# Substitutions in a nanobody against a Bacteroides A/B barrel protein

The surface this nanobody covers is formed mainly by two helical stretches, where small hydrophobic side chains lie among charged and polar ones. It belongs to the target, a stress-response A/B barrel domain-containing protein from Bacteroides reticulotermitis. Every structure here, and every gain or loss, is a computational estimate rather than a measurement.

Target sequence: MYRHIFNGVVKEGISEETIEARLDALQVLKTLPQAKSVTIGRNLQWYTPQEVLIVIADFKNKSDWEAFVTSAEHTALDEVASEVFDLEKSCGYQIEY

Starting nanobody: QVQLVETGGGLVQAGGSLRLSCAASGNLDGINFYGWFRQAPGKQRELVAAIFTDGFTIYADSVKGRFTISRDNTKGSVYLQMNSLKPEDTAVYYCAAFDLRSYDDDTVYWGRGTQVTVSS

The two are predicted to dock like this:
């Protein structure tokens, strides 16, 4: 199994309304059949006081991950990512487990 | 509970237009987004377009520039304007409402579907 983890660091000055709207838009990724699971959440800041929206998605193989990231849903979110996320501080990682 | 009723399907010539309507009723407060999906014979159901409560929209590549999703927030109606229709657009079209949340079970409400047939 492969786990993709995206940490979207929210830019300074983004309103609460805009953050919540982006969190809702990310939920569309749960509809993609290539992922075995998709979990989306907002950092609760229990430890690090940083505004981060987090996507965790699991895949059987790399080709399913490729289909996920090239989907219309993911591509549409990518096209507007920099409106909310600081792309220099945001990161994505893949692990095997 | 959410109820969805699709109307506006039918038979149309290639190059023609149709407008699909989806009447949504019930408790809509928890809905993240609405979508139009389609399923052709022998194919899996696929996303056509989605619209979010803030007006953000998503389109499948195959329909970009031809189809427009819109929503009347006051009536709870969702529309799909389909222009420049092709035989490949032939499918049953479904309206869906998505209540997707981190802490609760995800719930998807589906309409019964409306047939769209595009003749060459």
């Amino acid at each position: 199994m492969y786990r993709h983890i995206f940490n979207g660091v929210v830019k300074e000055g983004i309103s609460e309304e805009t953050i919540e709207a982006r969190l809702d838009a990310l939920q569309v990724l749960k509809t993609l059949p290539q992922a075995k699971s998709v979990t989306i959440g907002r950092n609760l800041q229990w430890y690090t006081p940083q505004e981060v929206l987090i996507v965790i998605a699991d895949f059987k193989n790399k080709s399913d991950w490729e289909a996920f990231v090239t989907s219309a849903e993911h591509t549409a979110l990518d096209e507007v990512a920099s409106e909310v996320f600081d792309l220099e501080k945001s990161c994505g990682y893949q692990i095997e487990y | 509970q959410v109820q969805l009723v699709e109307t506006g399907g039918g038979l149309v010539q290639a190059g023609g237009s149709l407008r699909l309507s989806c009447a949504a009723s019930g408790n809509l407060d928890g809905i993240n987004f609405y979508g139009w999906f389609r399923q052709a014979p022998g194919k899996q159901r696929e996303l056509v377009a989605a619209i979010f409560t803030d007006g953000f929209t998503i389109y499948a590549d195959s329909v970009k520039g031809r189809f427009t999703i819109s929503r009347d927030n006051t009536k709870g109606s969702v529309y799909l304007q389909m222009n420049s229709l092709k035989p490949e657009d032939t499918a049953v079209y479904y309206c869906a409402a998505f209540d997707l949340r981190s802490y609760d079970d995800d719930t998807v409400y589906w309409g019964r579907g409306t047939q769209v047939t595009v003749s060459s």

Numbering runs sequentially along each chain, without an antibody scheme. Substitutions are always in the binder, and each step is compared with the working design, the best so far.

## The hydrophobic patch and its rim

Step 1. What does F33E + F56I + Y59F do to the starting nanobody?

Prediction: The combination is computed to be strongly unfavorable, with no reliable bound structure. In the starting design, binder F33 (CDR1) rests on target Q27 and V28, F56 (CDR2) covers target A25, A76, L77 and V80, and Y59 only grazes target A72. Removing two rings from a largely nonpolar patch probably costs packing, though the individual effects cannot be separated.

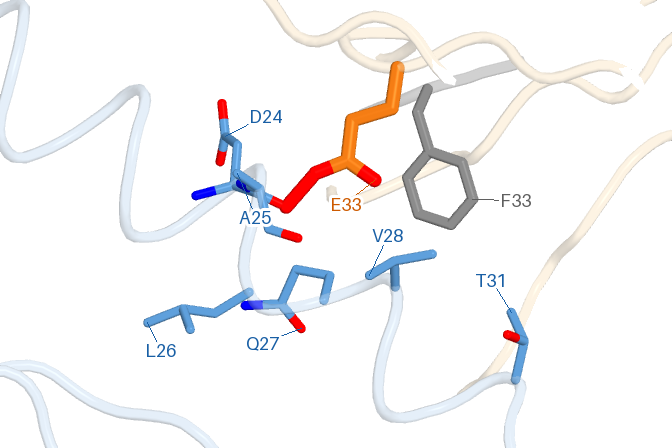
F33E near target Q27, V28 and T31, with the old side chain gray, the new one orange and target residues blue. Dashes in these pictures mark polar contacts in a single prediction; the text follows the consensus of the predictions, so the two can differ.

Step 2. How does N32L + D106Y fare?

Prediction: This pair is computed to be favorable and becomes the working design. In CDR1, binder N32 gives up a hydrogen bond to target D24, and leucine packs against D24 and Q27. In CDR3, Y106 keeps the aspartate's packing on target K30 without its salt bridge. Binder F98 gains contact with Q27 and K30, while L100 leaves K30. Packing along these polar side chains may outweigh the lost bonds.

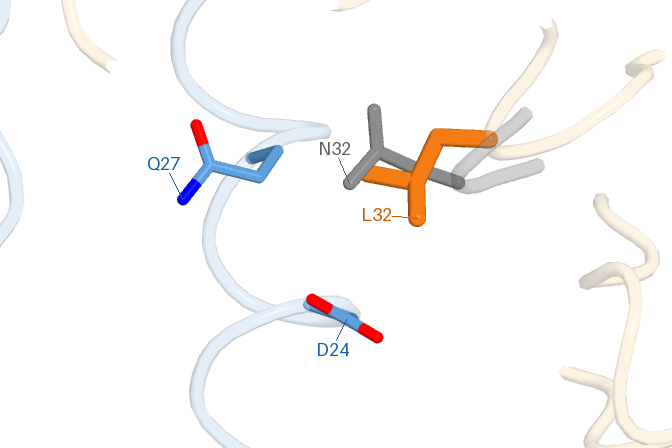
N32L beside target D24 and Q27.

## CDR3 and the charged residues

Step 3. What happens with F98E alone?

Prediction: The change is computed to be highly unfavorable, and no trustworthy pose emerges. Binder F98 lies across target Q27, K30 and T31. Glutamate could in principle pair with the lysine, but the ring's broad surface appears to matter more.

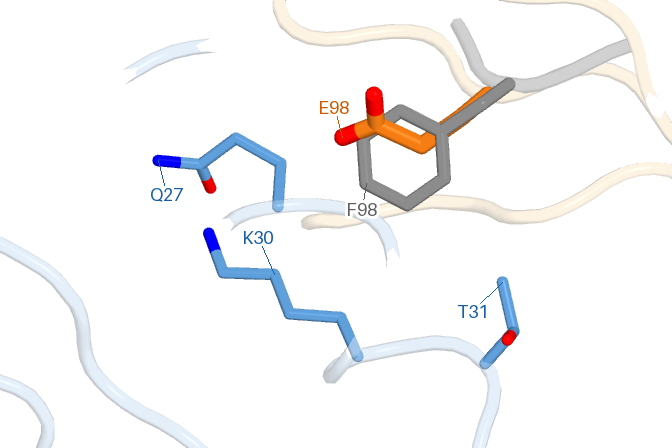
F98E with target Q27, K30 and T31.

Step 4. What is the effect of L100Q?

Prediction: Computed to be favorable, this substitution is carried forward. Binder L100 packs on target Q27, whereas glutamine hydrogen-bonds to target K30. Binder Y103 also gains packing on target I40 and a hydrogen bond to its backbone. An amide plausibly suits these polar neighbors better than leucine does.

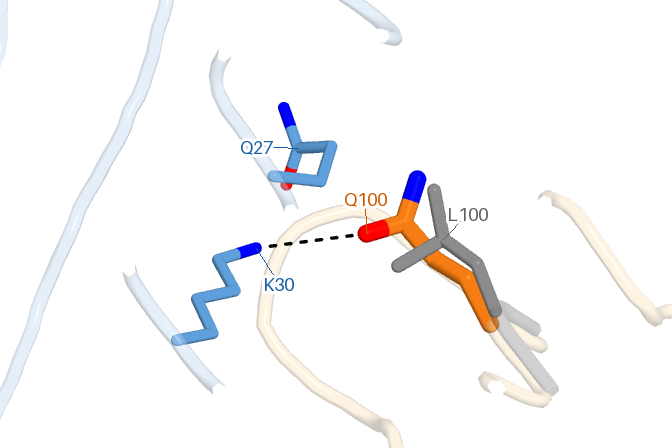
L100Q near target Q27 and K30.

Step 5. How does F56W + F98E + Y103R compare?

Prediction: The set is computed to be unfavorable and is dropped. Binder F56, by now touching only target A25, extends to L77 as tryptophan. Binder Y103 lies along target T39, I40 and G41, while arginine turns to form salt bridges with target E20 and D24 and pack on L23. Binder E98 keeps the contact with target Q27 but loses K30. The pose survives this time, yet step 3 makes F98E the likely liability.

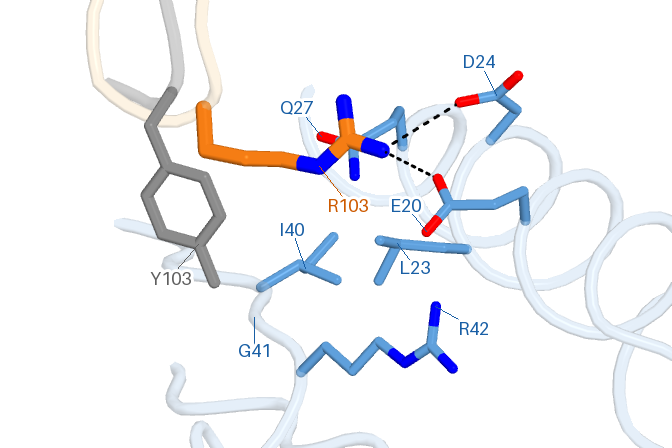
Y103R among target E20, L23, D24 and I40.

Step 6. And what of G30Y + F56W + Y103R?

Prediction: This trio is computed to be favorable and becomes the working design. Binder W56 reaches target A25, A76 and L77, and R103 again pairs with target E20 and D24. A larger ring suits the hydrophobic patch, and a positive charge suits the acidic pair. Binder position 30 makes no lasting contact as glycine or tyrosine. Keeping F98 probably explains the contrast with step 5, although G30Y may contribute.

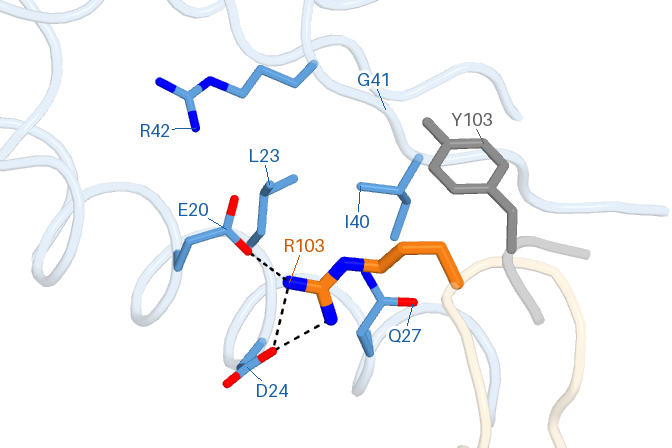
Y103R with target E20, D24, Q27 and I40.

## Around target V28 and T31

Step 7. What follows from F33H?

Prediction: The swap is computed to be severely unfavorable, leaving no dependable bound model. Binder F33 now sits on target V28 and T31. Histidine keeps a ring, but a smaller and more polar one, which presumably fits these methyl-bearing side chains poorly.

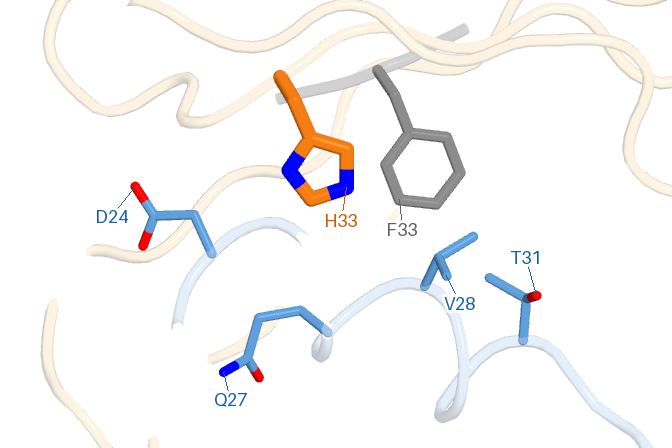
F33H next to target V28 and T31.

Step 8. Where does T53S + Y106E + V108L lead?

Prediction: Together these are computed to be favorable, and all three are kept. Binder E106 packs on target K30, as the tyrosine does, and adds a salt bridge. Binder L108 settles against target T31, which the shorter valine only brushes. Position 53 has no steady partner either way. Elsewhere, binder W56 reaches target V80 and Q100 hydrogen-bonds to target Q27. Charge pairing and added reach may both help, but neither is isolated.

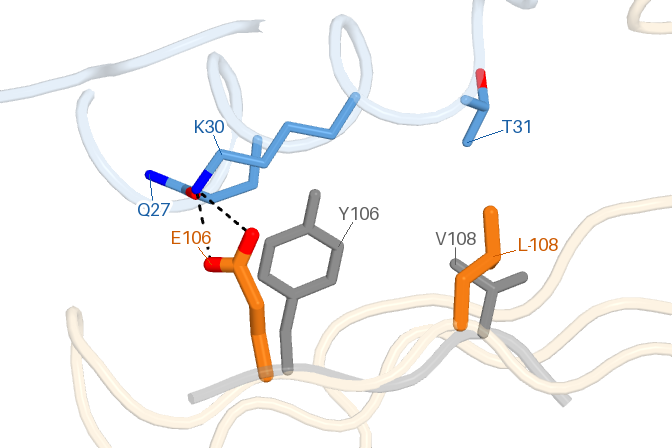
Y106E and V108L with target Q27, K30 and T31.

Step 9. What does F52A do?

Prediction: Its effect is computed to be strongly unfavorable. Binder F52, in CDR2, covers target A25 and V28, whereas alanine barely reaches target A21 and D24. The binder shifts, with S53 hydrogen-bonding to D24 and Q100 losing target Q27. The new contacts apparently cannot replace the ring.

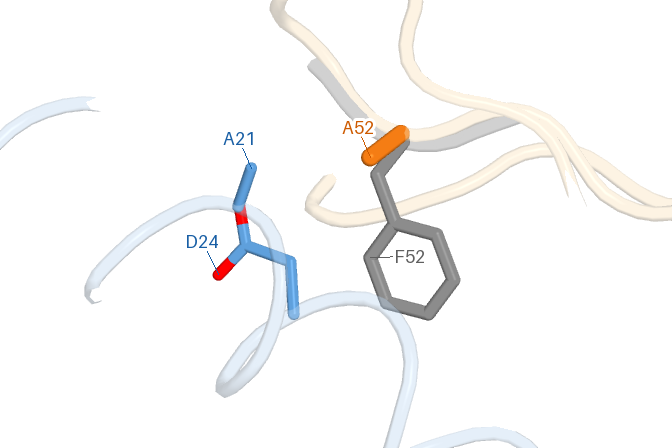
F52A near target A21 and D24, with the old binder laid onto the new pose.

Step 10. How is L32N + F52M + F98T received?

Prediction: With no credible pose, the result is computed to be very unfavorable. The working design packs L32 on target D24 and Q27, F52 on A25 and V28, and F98 on Q27 and K30. Methionine stays hydrophobic but lacks a flat face, and the other replacements are small and polar, so several supports probably weaken together.

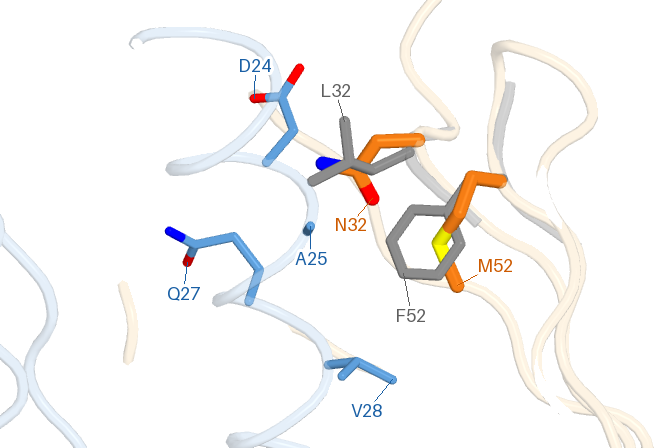
F52M and L32N near target D24, A25, Q27 and V28, with the variant laid onto the earlier design's pose.

Step 11. What comes of F33L + R103K?

Prediction: Although both substitutions are conservative, the pair is computed to be highly unfavorable. Binder L33 keeps target V28 but loses T31, as does framework F37. Binder K103 finds no steady partner, so the salt bridges to target E20 and D24 disappear. Arginine's longer reach and forked tip may matter beyond its charge.

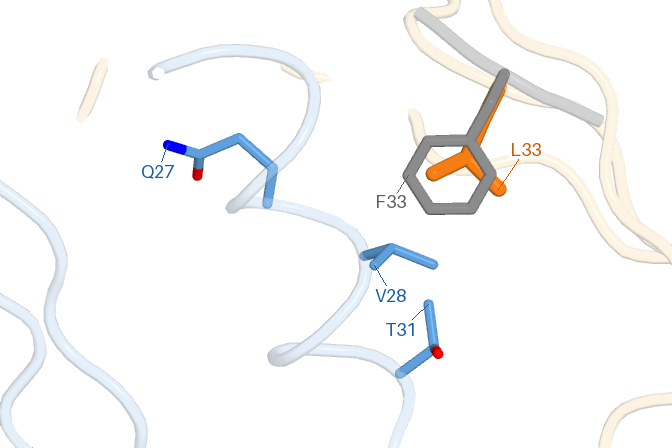
F33L with target Q27, V28 and T31.

## Across the two helices

Step 12. What is the outcome of W56F + Q100K?

Prediction: It is computed to be unfavorable. Binder F56 retains only target A25, giving up tryptophan's contacts with A76, L77 and V80. Binder K100 loses the hydrogen bond to target Q27 and brings a positive charge near target K30. The salt bridges of binder R103 also vanish. Reduced coverage and repulsion are both plausible causes.

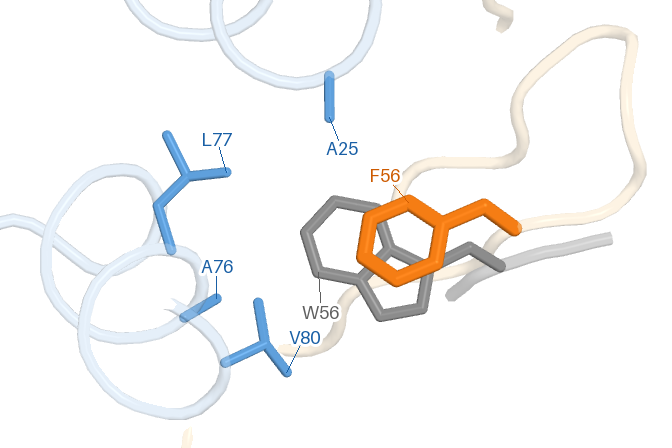
W56F facing target A25, A76, L77 and V80.

Step 13. How does L32N + F52Y + R103P perform?

Prediction: A large unfavorable change is computed. Binder N32 keeps its packing and hydrogen-bonds to target D24. Binder Y52 bonds to the backbone of target A25 but leaves V28, and P103 makes no lasting contact in place of arginine's salt bridges. The added hydrogen bonds seem insufficient to offset these losses.

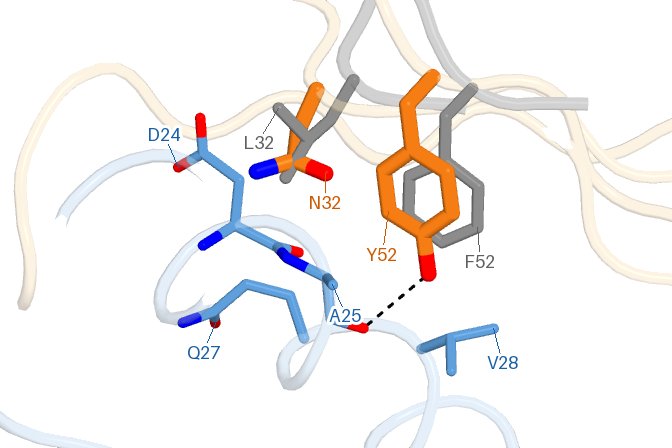
F52Y and L32N with target D24, A25, Q27 and V28.

Step 14. What about L32Q + R103I + E106D?

Prediction: These are computed to be strongly unfavorable together. Binder Q32 only skims target D24, losing leucine's packing there and on Q27. Uncharged I103 abandons target E20 and D24 and merely grazes K30 and I40. Binder D106 keeps the salt bridge to target K30 but not the packing, consistent with its shorter side chain.

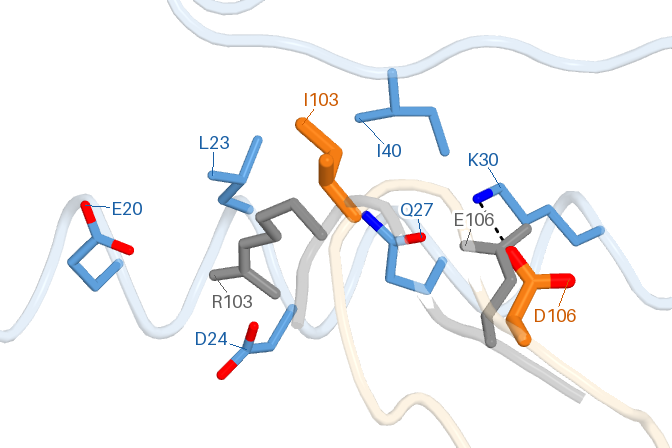
R103I and E106D with target E20, D24, K30 and I40.

Step 15. What results from F98I + Q100L + L108I?

Prediction: The variant is computed to be very unfavorable. Binder I98 scarcely meets target Q27 and T31, where phenylalanine covers Q27 and K30. Binder L100 cannot keep glutamine's hydrogen bond to Q27, and E106 loses its salt bridge to K30. Binder I108 still packs on T31, so the other two substitutions are likelier causes.

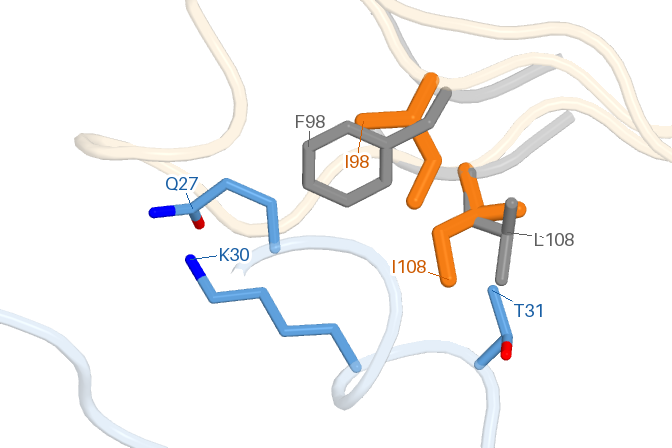
L108I and F98I beside target Q27, K30 and T31.

## CDR2 and its neighbors

Step 16. How does F52H + L108V turn out?

Prediction: No convincing complex forms, and the pair is computed to be severely unfavorable. Histidine adds polarity where binder F52 meets target A25 and V28, and valine shortens the side chain resting on target T31. Earlier designs hold a pose with V108, which points toward F52H.

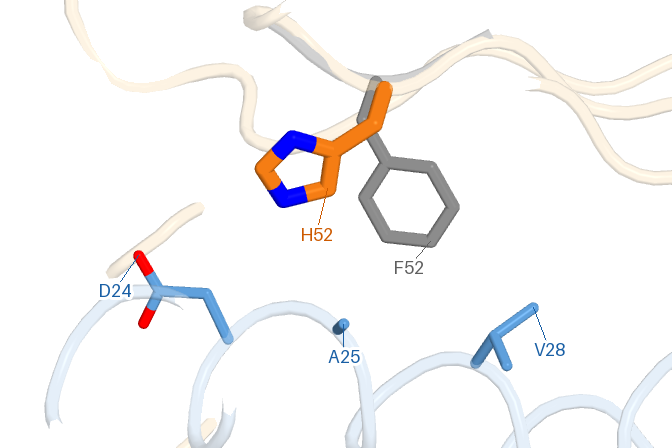
F52H near target D24, A25 and V28.

Step 17. What does F52I + W56Y + I58F bring?

Prediction: This set is computed to be highly unfavorable and yields no reliable pose. All three original residues pack on the target's hydrophobic patch, with binder I58 spanning target V28 and A76. The replacements remain largely nonpolar, so shape probably matters too.

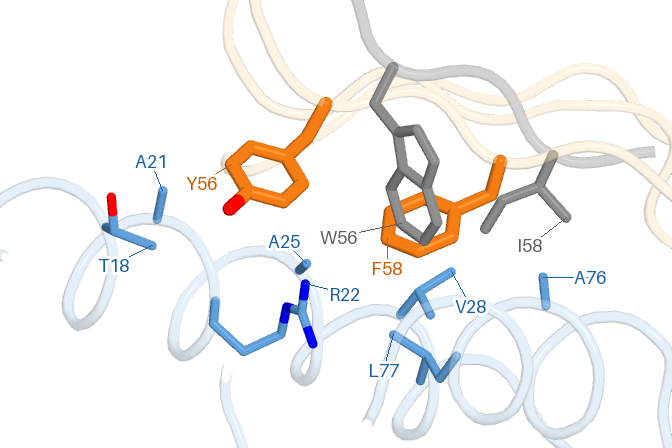
W56Y and I58F with target A25, V28, A76 and L77.

Step 18. What happens with F33R + F52V + L108I?

Prediction: The outcome is computed to be strongly unfavorable, without a dependable bound structure. Both binder rings on target V28 are removed, one for a charged side chain and one for a small branched one. Since I108 can still reach target T31 in step 15, the lost rings are the likelier explanation.

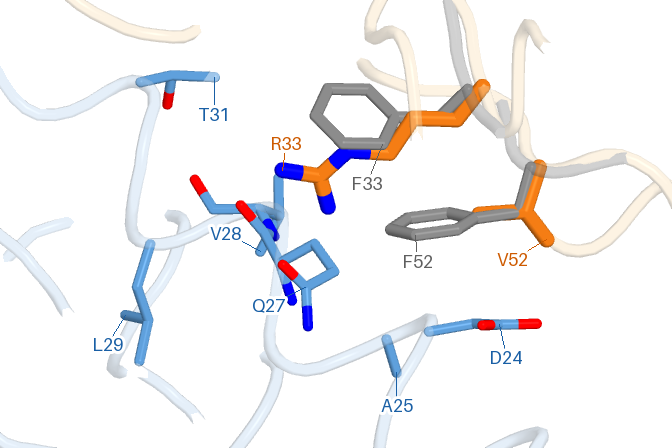
F33R and F52V near target A25, V28 and T31, with the variant laid onto the earlier design's pose.

## What the target wants from a binder

The best design overall comes from step 8 and carries G30Y + N32L + T53S + F56W + L100Q + Y103R + D106E + V108L. It is computed to be far more favorable than the start, with a confidently modelled interface.

Final nanobody: QVQLVETGGGLVQAGGSLRLSCAASGNLDYILFYGWFRQAPGKQRELVAAIFSDGWTIYADSVKGRFTISRDNTKGSVYLQMNSLKPEDTAVYYCAAFDQRSRDDETLYWGRGTQVTVSS

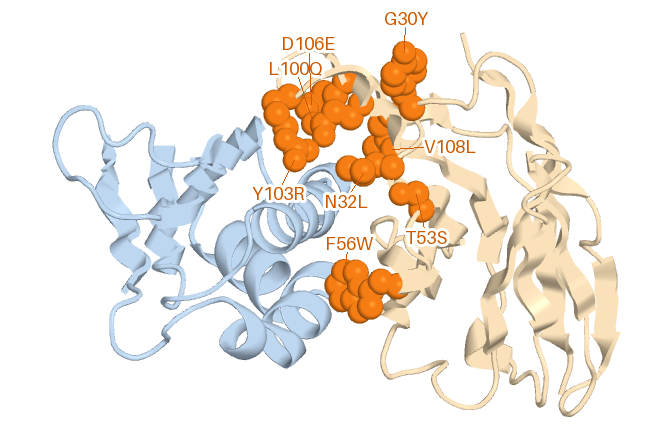
The whole final complex, with the target pale blue, the binder pale orange and side chains that differ from the start as orange spheres.

The predictions favor a hydrophobic center, with binder F33 and F52 on target V28, F98 across target Q27 and K30, and W56 and I58 reaching the helix that carries target A76. Each of the three phenylalanines is costly to replace in a single substitution, which makes them the best-supported requirements.

Around that center, the predictions favor glutamine at binder position 100. On the evidence of combined substitutions, they also favor leucines at 32 and 108, arginine at 103 for target E20 and D24, and glutamate at 106 for target K30. Framework contacts, including binder K64 with target E79, are present but untested.

The changes to avoid are shrinking the central rings or making them polar, removing R103, and probably placing a positive charge beside target K30.